The target is blasticidin-S acetyltransferase: MLSLPRLQTVNDERSPALRALRRTPVMEARPLEVYATYACGERGELAGGLVGHVQWQWLHVDLLWVDAGARGAGLGSRLIARAEARAREEFGCIGSQVETWDFQAPGFYQRVGYRLAASIPDYPPGITSHLLVKEL

The starting design was a 64-residue minibinder: MVRIEAETRVEQEPPTDGGVVNLRMYVPPGANREAQAKFAAIIARALERVLGARVRVEIVDEDE

Here is the predicted structure of the unmutated complex.
Amino acid sequence: MLSLPRLQTVNDERSPALRALRRTPVMEARPLEVYATYACGERGELAGGLVGHVQWQWLHVDLLWVDAGARGAGLGSRLIARAEARAREEFGCIGSQVETWDFQAPGFYQRVGYRLAASIPDYPPGITSHLLVKEL
Amino acid sequence: MVRIEAETRVEQEPPTDGGVVNLRMYVPPGANREAQAKFAAIIARALERVLGARVRVEIVDEDE
Repeated sequence: MLSLPRLQTVNDERSPALRALRRTPVMEARPLEVYATYACGERGELAGGLVGHVQWQWLHVDLLWVDAGARGAGLGSRLIARAEARAREEFGCIGSQVETWDFQAPGFYQRVGYRLAASIPDYPPGITSHLLVKEL
Repeated sequence: MVRIEAETRVEQEPPTDGGVVNLRMYVPPGANREAQAKFAAIIARALERVLGARVRVEIVDEDE
């Protein structure tokens, strides 16, 4: 998110659209909803996991990590699928989004149904960030 | 072959005056405690970047 001093300074209580938006159930204040799951290898060692949070009926995948020794066996897609099911069933999510860097595995997310929504070059400098989205 | 051990629930505790986000990570009985501790640290680091705040994760055993 851009760090602007007062991008939010436009506050017009007389705006019908703004008042209507504030009164919708999706805009009511909700506690942070965090989802996490992990996987272990046969010896009990941590092999991967997913951390996400829910905001405005969207799952934000904050981290998906699969140990290099555990890759190639579908663990990432299983972790994502479990998160999507929980997001849909418990949190009523209608979408999912993830930000990833161009050197990570963007093809993995596309194979599990995400599509590219935006790219930001040089964020950080020298790296392109991708925003990927999926309807739930 | 790698197996998913269990899903965990993570609940945010009520906010405190210190600005720290406190989370509880519920873990199933018999789960590997070293793996739990490592994952709790991963959760904290990942969410600190997202939230712009310090995050603490308490591991809580899930009883039935």

The binder's N-terminal loop ran along the target's V34–C40 strand, beside a target helix bearing L75, L79, R78, R82 and R86. The binder's helix laid F39, I43 and L47 across a largely hydrophobic sheet surface around target V34, A36, Y38 and V51. All structures and effects on binding here were computed, not measured.

### Round 1: R3I and A6Q

Introduced into the binder's loop, R3I and A6Q were a predicted improvement for binding, and both were carried forward. I3 settled against target L75, the backbone hydrogen bond to target C40 passed from binder position 3 to I4, and Q6 paired with the backbone of target Y38. The loop apparently slid along the strand, though neither change can be credited alone.

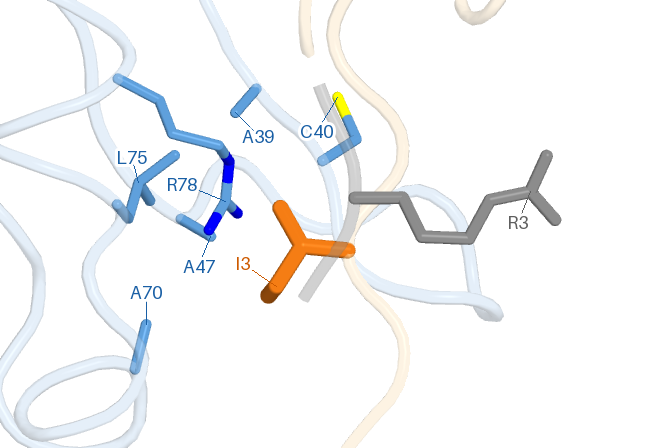
R3I near target C40 and L75, with the old side chain gray, the new one orange and target residues blue. These views use one predicted model apiece and draw its polar contacts as dashes; the text counts only contacts that most of the models share.

### Round 2: I3Q and A35F

After I3Q in the loop and A35F in the helix, the binder showed a large loss in predicted affinity relative to the parent sequence. It could not be placed reliably. Glutamine may have suited target L75 poorly, or phenylalanine may have crowded target Y38 and L46, which alanine had only grazed.

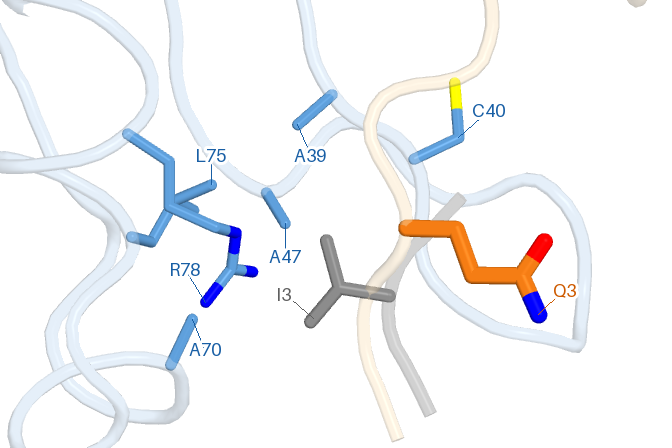
The I3Q site, with target C40, A47 and L75.

### Round 3: L47P and L51F

The helix changes L47P and L51F made predicted binding much weaker. L47 had covered target V34 and V51, whereas proline kept no stable contact and probably distorted the helix. Binder position 51 also left target L32 for V51 and D62.

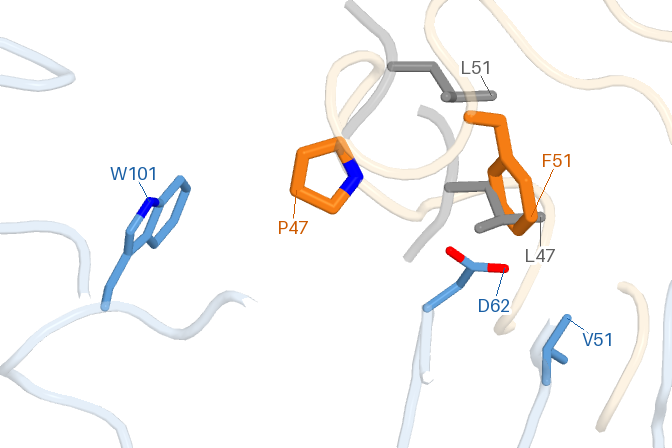
L47P and L51F near target V51, D62 and W101, with the old binder overlaid on the new pose.

### Round 4: T8I and F39I

Grafting T8I and F39I onto the parent sequence left its modelled grip about the same, and neither was kept. In the loop, I8 lost threonine's hydrogen bond to the target A36 backbone and met target V34. In the helix, I39 retained only target Y38 and W65 from phenylalanine's broad footprint. The binder shifted, and new packing by its M1 may have compensated.

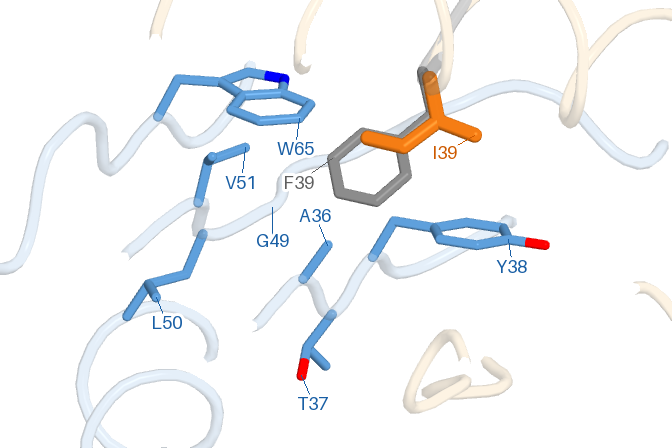
F39I among target A36, Y38, V51 and W65.

### Round 5: V10F and Q12L

With V10F and Q12L in the first strand, predicted affinity was far lower. No trustworthy pose emerged. V10 had rested on target V34, where a ring may be too bulky, and leucine's side chain could not replace the hydrogen bond from Q12 to the target L32 backbone.

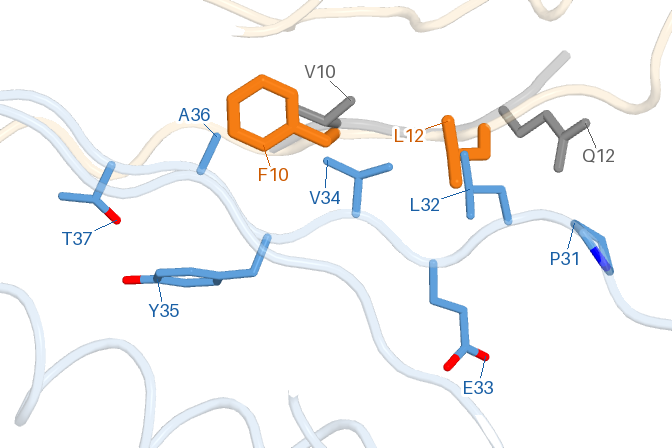
V10F and Q12L near target L32 and V34, with the variant overlaid on the earlier pose.

### Round 6: M1P and A46V

The computed effect of M1P and A46V was favorable for binding, and both joined the parent sequence. In the helix, A46 had scarcely reached the target, while the larger valine packed against target D62 and L63. At the terminus, proline gave up methionine's contact with target A70. Better filling at position 46 is the likelier explanation, although it was not tested alone.

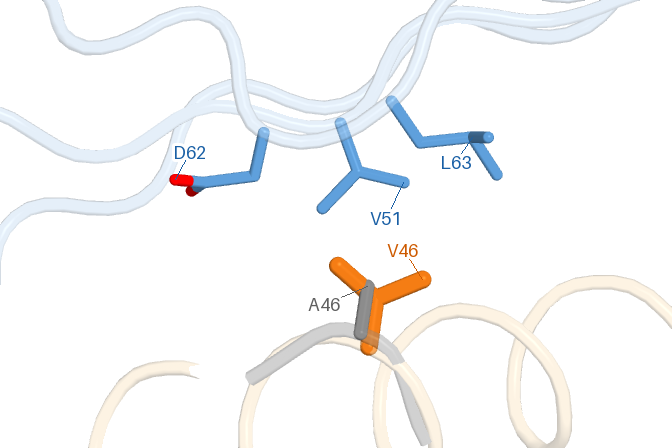
A46V beside target V51, D62 and L63.

### Round 7: T8W and F39I

Together, T8W and F39I were a major setback for predicted binding. W8 still touched target Y38 but lost threonine's hydrogen bonding to target A36, and I39 again covered less of the sheet. The binder shifted, pulling its V10 off target V34. Since F39I had been tolerated alongside T8I, suspicion falls on tryptophan, though the parent sequence differed.

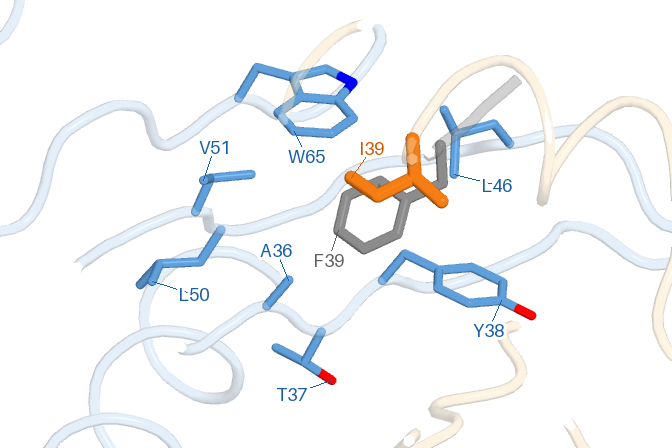
F39I with target Y38, L46, V51 and W65.

### Round 8: A35W and Q36V

After A35W and Q36V in the helix, expected affinity fell sharply. W35 added contacts with target G44 and E45, while position 36 stayed peripheral. However, binder F39 and I42 both left target W65, suggesting that the large ring gained its contacts at the expense of central packing.

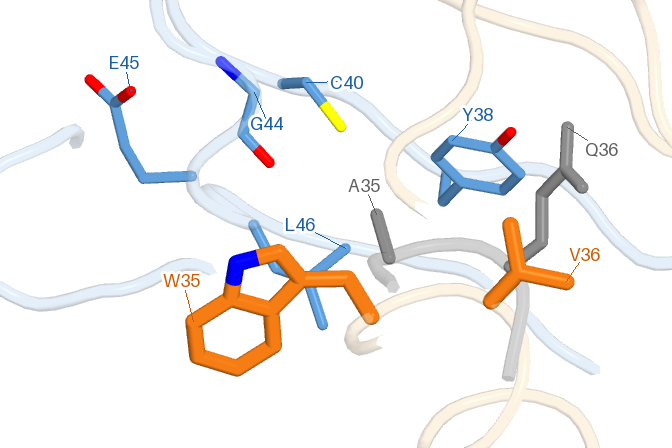
A35W and Q36V near target Y38, G44 and L46.

### Round 9: I3N and V10L

I3N and V10L made modelled binding weaker. The polar asparagine only brushed target L75, where isoleucine had packed. L10 reached target A36 as well as V34, but that apparently did not offset the looser loop and the binder helix's lost contact with target W65.

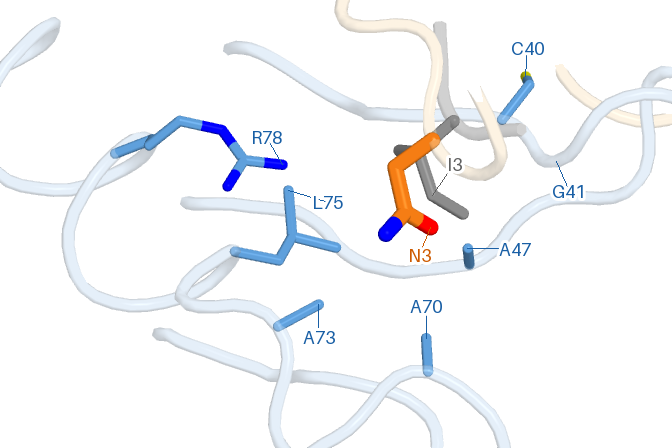
I3N near target C40, A47, L75 and R78.

### Round 10: Q6R and R9M

Putting Q6R and R9M into the loop loosened the predicted grip. R6 preserved the backbone pairing with target Y38, and M9 lost only a glancing contact with target R86. These local contacts explain little, though elsewhere binder T8 lost a hydrogen bond to target A36, and packing on target W65 disappeared.

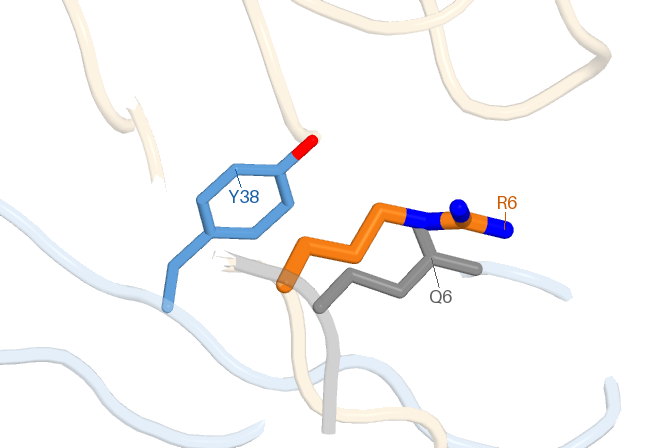
Q6R beside target Y38.

### Round 11: I3K and V50M

The variant with I3K and V50M had far lower computed affinity than the parent sequence. K3 left target L75 and took over the backbone bond to target C40 from binder I4, while helix position 50 moved from target D62 to H53. Lysine plausibly suited the hydrophobic patch poorly, but methionine may have contributed.

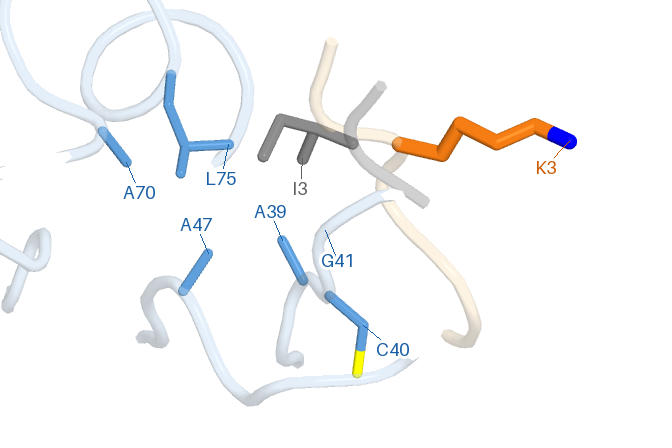
I3K with target C40, A47 and L75.

### Round 12: E7Q and V10W

E7Q and V10W were strongly unfavorable for predicted binding. Neutralizing loop residue E7 removed its salt bridge to target R86 and its hydrogen bond to target Y35, leaving a new hydrogen bond to target R82. W10 reached target A36, but binder T8 lost its backbone pairing there, perhaps displaced by the ring.

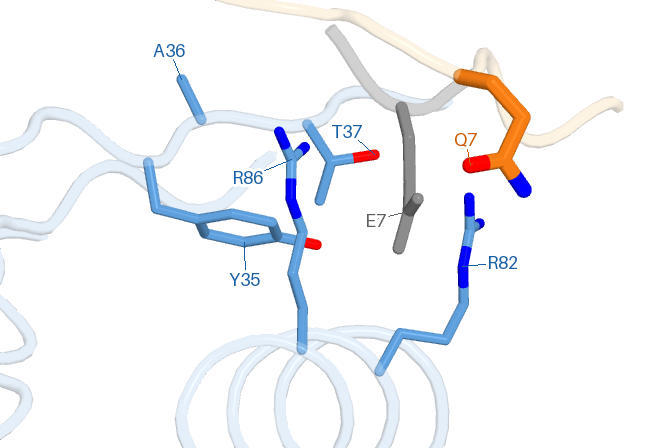
E7Q near target Y35, R82 and R86.

### Round 13: E5R and V46A

Introduced together, E5R and V46A were a severe setback for computed binding, and the binder's position became uncertain. Loop residue E5 had formed salt bridges with target R78 and R82, which would probably repel arginine. Reverting V46 also removed the bulk that had reached target D62 and L63.

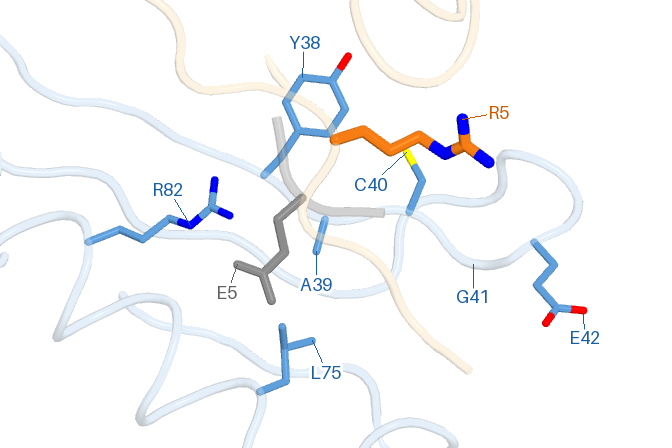
The E5R site, with target Y38, L75 and R82.

### Round 14: E5K and R9A

After E5K and R9A, the binder showed a large predicted loss in affinity, again without a dependable pose. R9 had hardly engaged the target, so charge reversal beside target R78 and R82 seems the likelier cause.

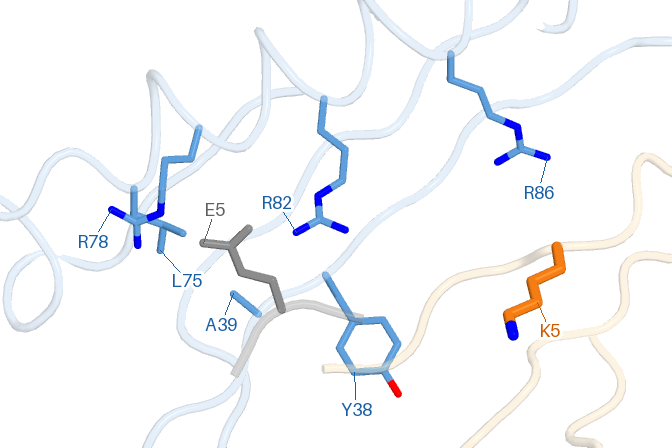
E5K near target R78, R82 and R86, with the variant overlaid on the earlier pose.

### Round 15: E5W and Q12M

E5W and Q12M made predicted binding weaker. Tryptophan spread over target A39, L75, R78, L79 and R82, but the salt bridges went and binder I3 lost target L75. M12 still touched target L32 without hydrogen bonding to it. Added packing apparently could not replace these interactions.

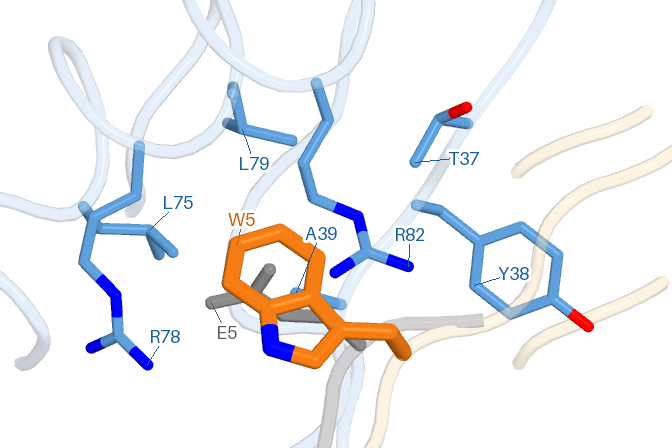
E5W among target L75, R78, L79 and R82.

### Round 16: E5Y and V50H

Grafting E5Y and V50H onto the parent sequence greatly loosened its modelled grip. Tyrosine lay against the target helix and hydrogen bonded to its R78, again without the salt bridges or binder I3's contact with target L75. H50 stayed on target D62, so the contacts do not clearly explain the size of the loss.

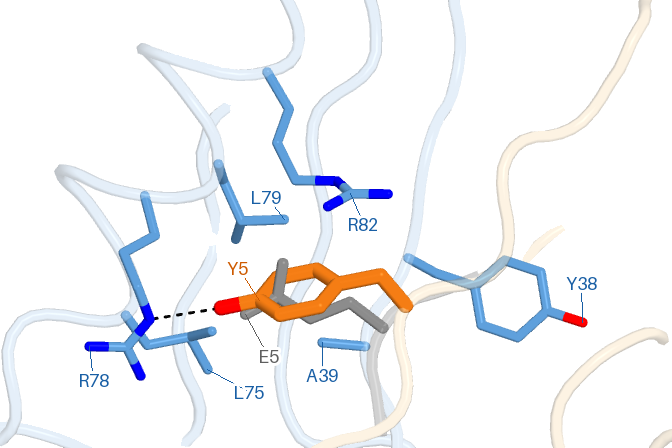
E5Y beside target L75, R78 and R82.

### Round 17: F39T and V46H

With F39T and V46H, expected affinity was far lower, and no convincing complex was found. Both changes put polar groups on the binder helix's hydrophobic face. Threonine probably could not span target A36, Y38, V51 and W65, and histidine may have fitted poorly against target L63.

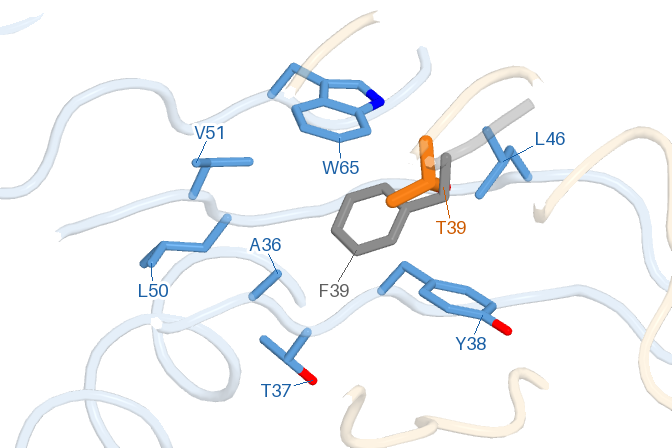
The F39T site, with target A36, Y38, V51 and W65.

### Round 18: Q6P and L23F

Q6P and L23F were strongly favorable for predicted binding, and both were kept. On the binder's second strand, F23 packed against target L32 and V34, which leucine had only skimmed. P6, lacking an amide hydrogen, gave up the pairing with target Y38, and the loop changed register: binder I3 paired with target C40, E5 paired with target Y38, and V2 covered target A47 and L75. The ring may have filled a gap while proline stiffened the loop, but their contributions were not separated.

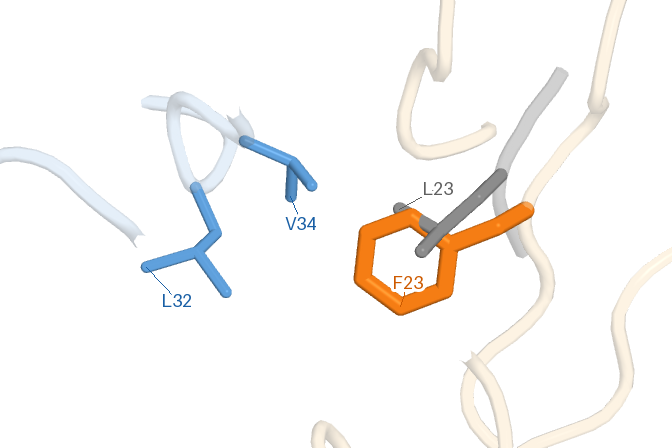
L23F beside target L32 and V34.

### What the predictions favor

The best design, predicted to bind far better than the start, carried M1P, R3I, Q6P (originally A6), L23F and A46V: PVIIEPETRVEQEPPTDGGVVNFRMYVPPGANREAQAKFAAIIARVLERVLGARVRVEIVDEDE

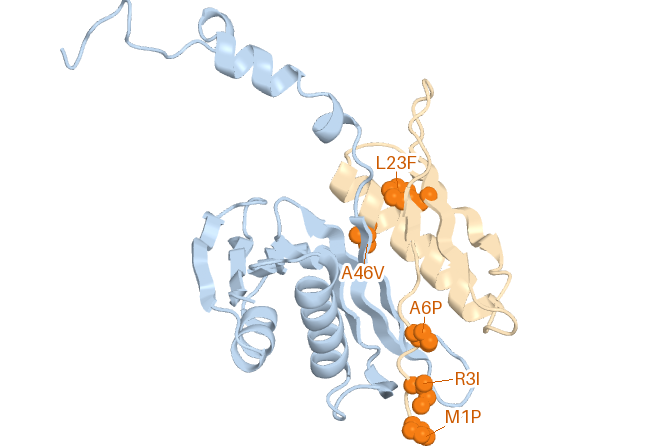
The final complex, with the target pale blue, the binder pale orange and side chains that differ from the start as orange spheres.

The predictions favor a binder loop that pairs its backbone with target C40, Y38 and A36 through I3, E5 and T8. They favor aliphatic side chains at binder positions 2 to 4, around target L75, and glutamates at 5 and 7. E7 bridged to target R86, whereas E5's salt bridges belonged to the earlier register, so the need for its charge is less certain in the final one.

Over the target sheet, they favor hydrophobic side chains sized to fit: binder F39 across target A36, Y38, V51 and W65, supported by binder I42, I43 and L47; V46 against target L63; and V10 and F23 at target V34. Binder Q12 adds a hydrogen bond to the target L32 backbone.

Because changes came in pairs, the cautions are inferences. The predictions argue against polar residues at binder position 3, positive or aromatic ones at 5, neutralizing 7, large rings at 8, 10 or 35, and proline or polar groups on the helix's contact face.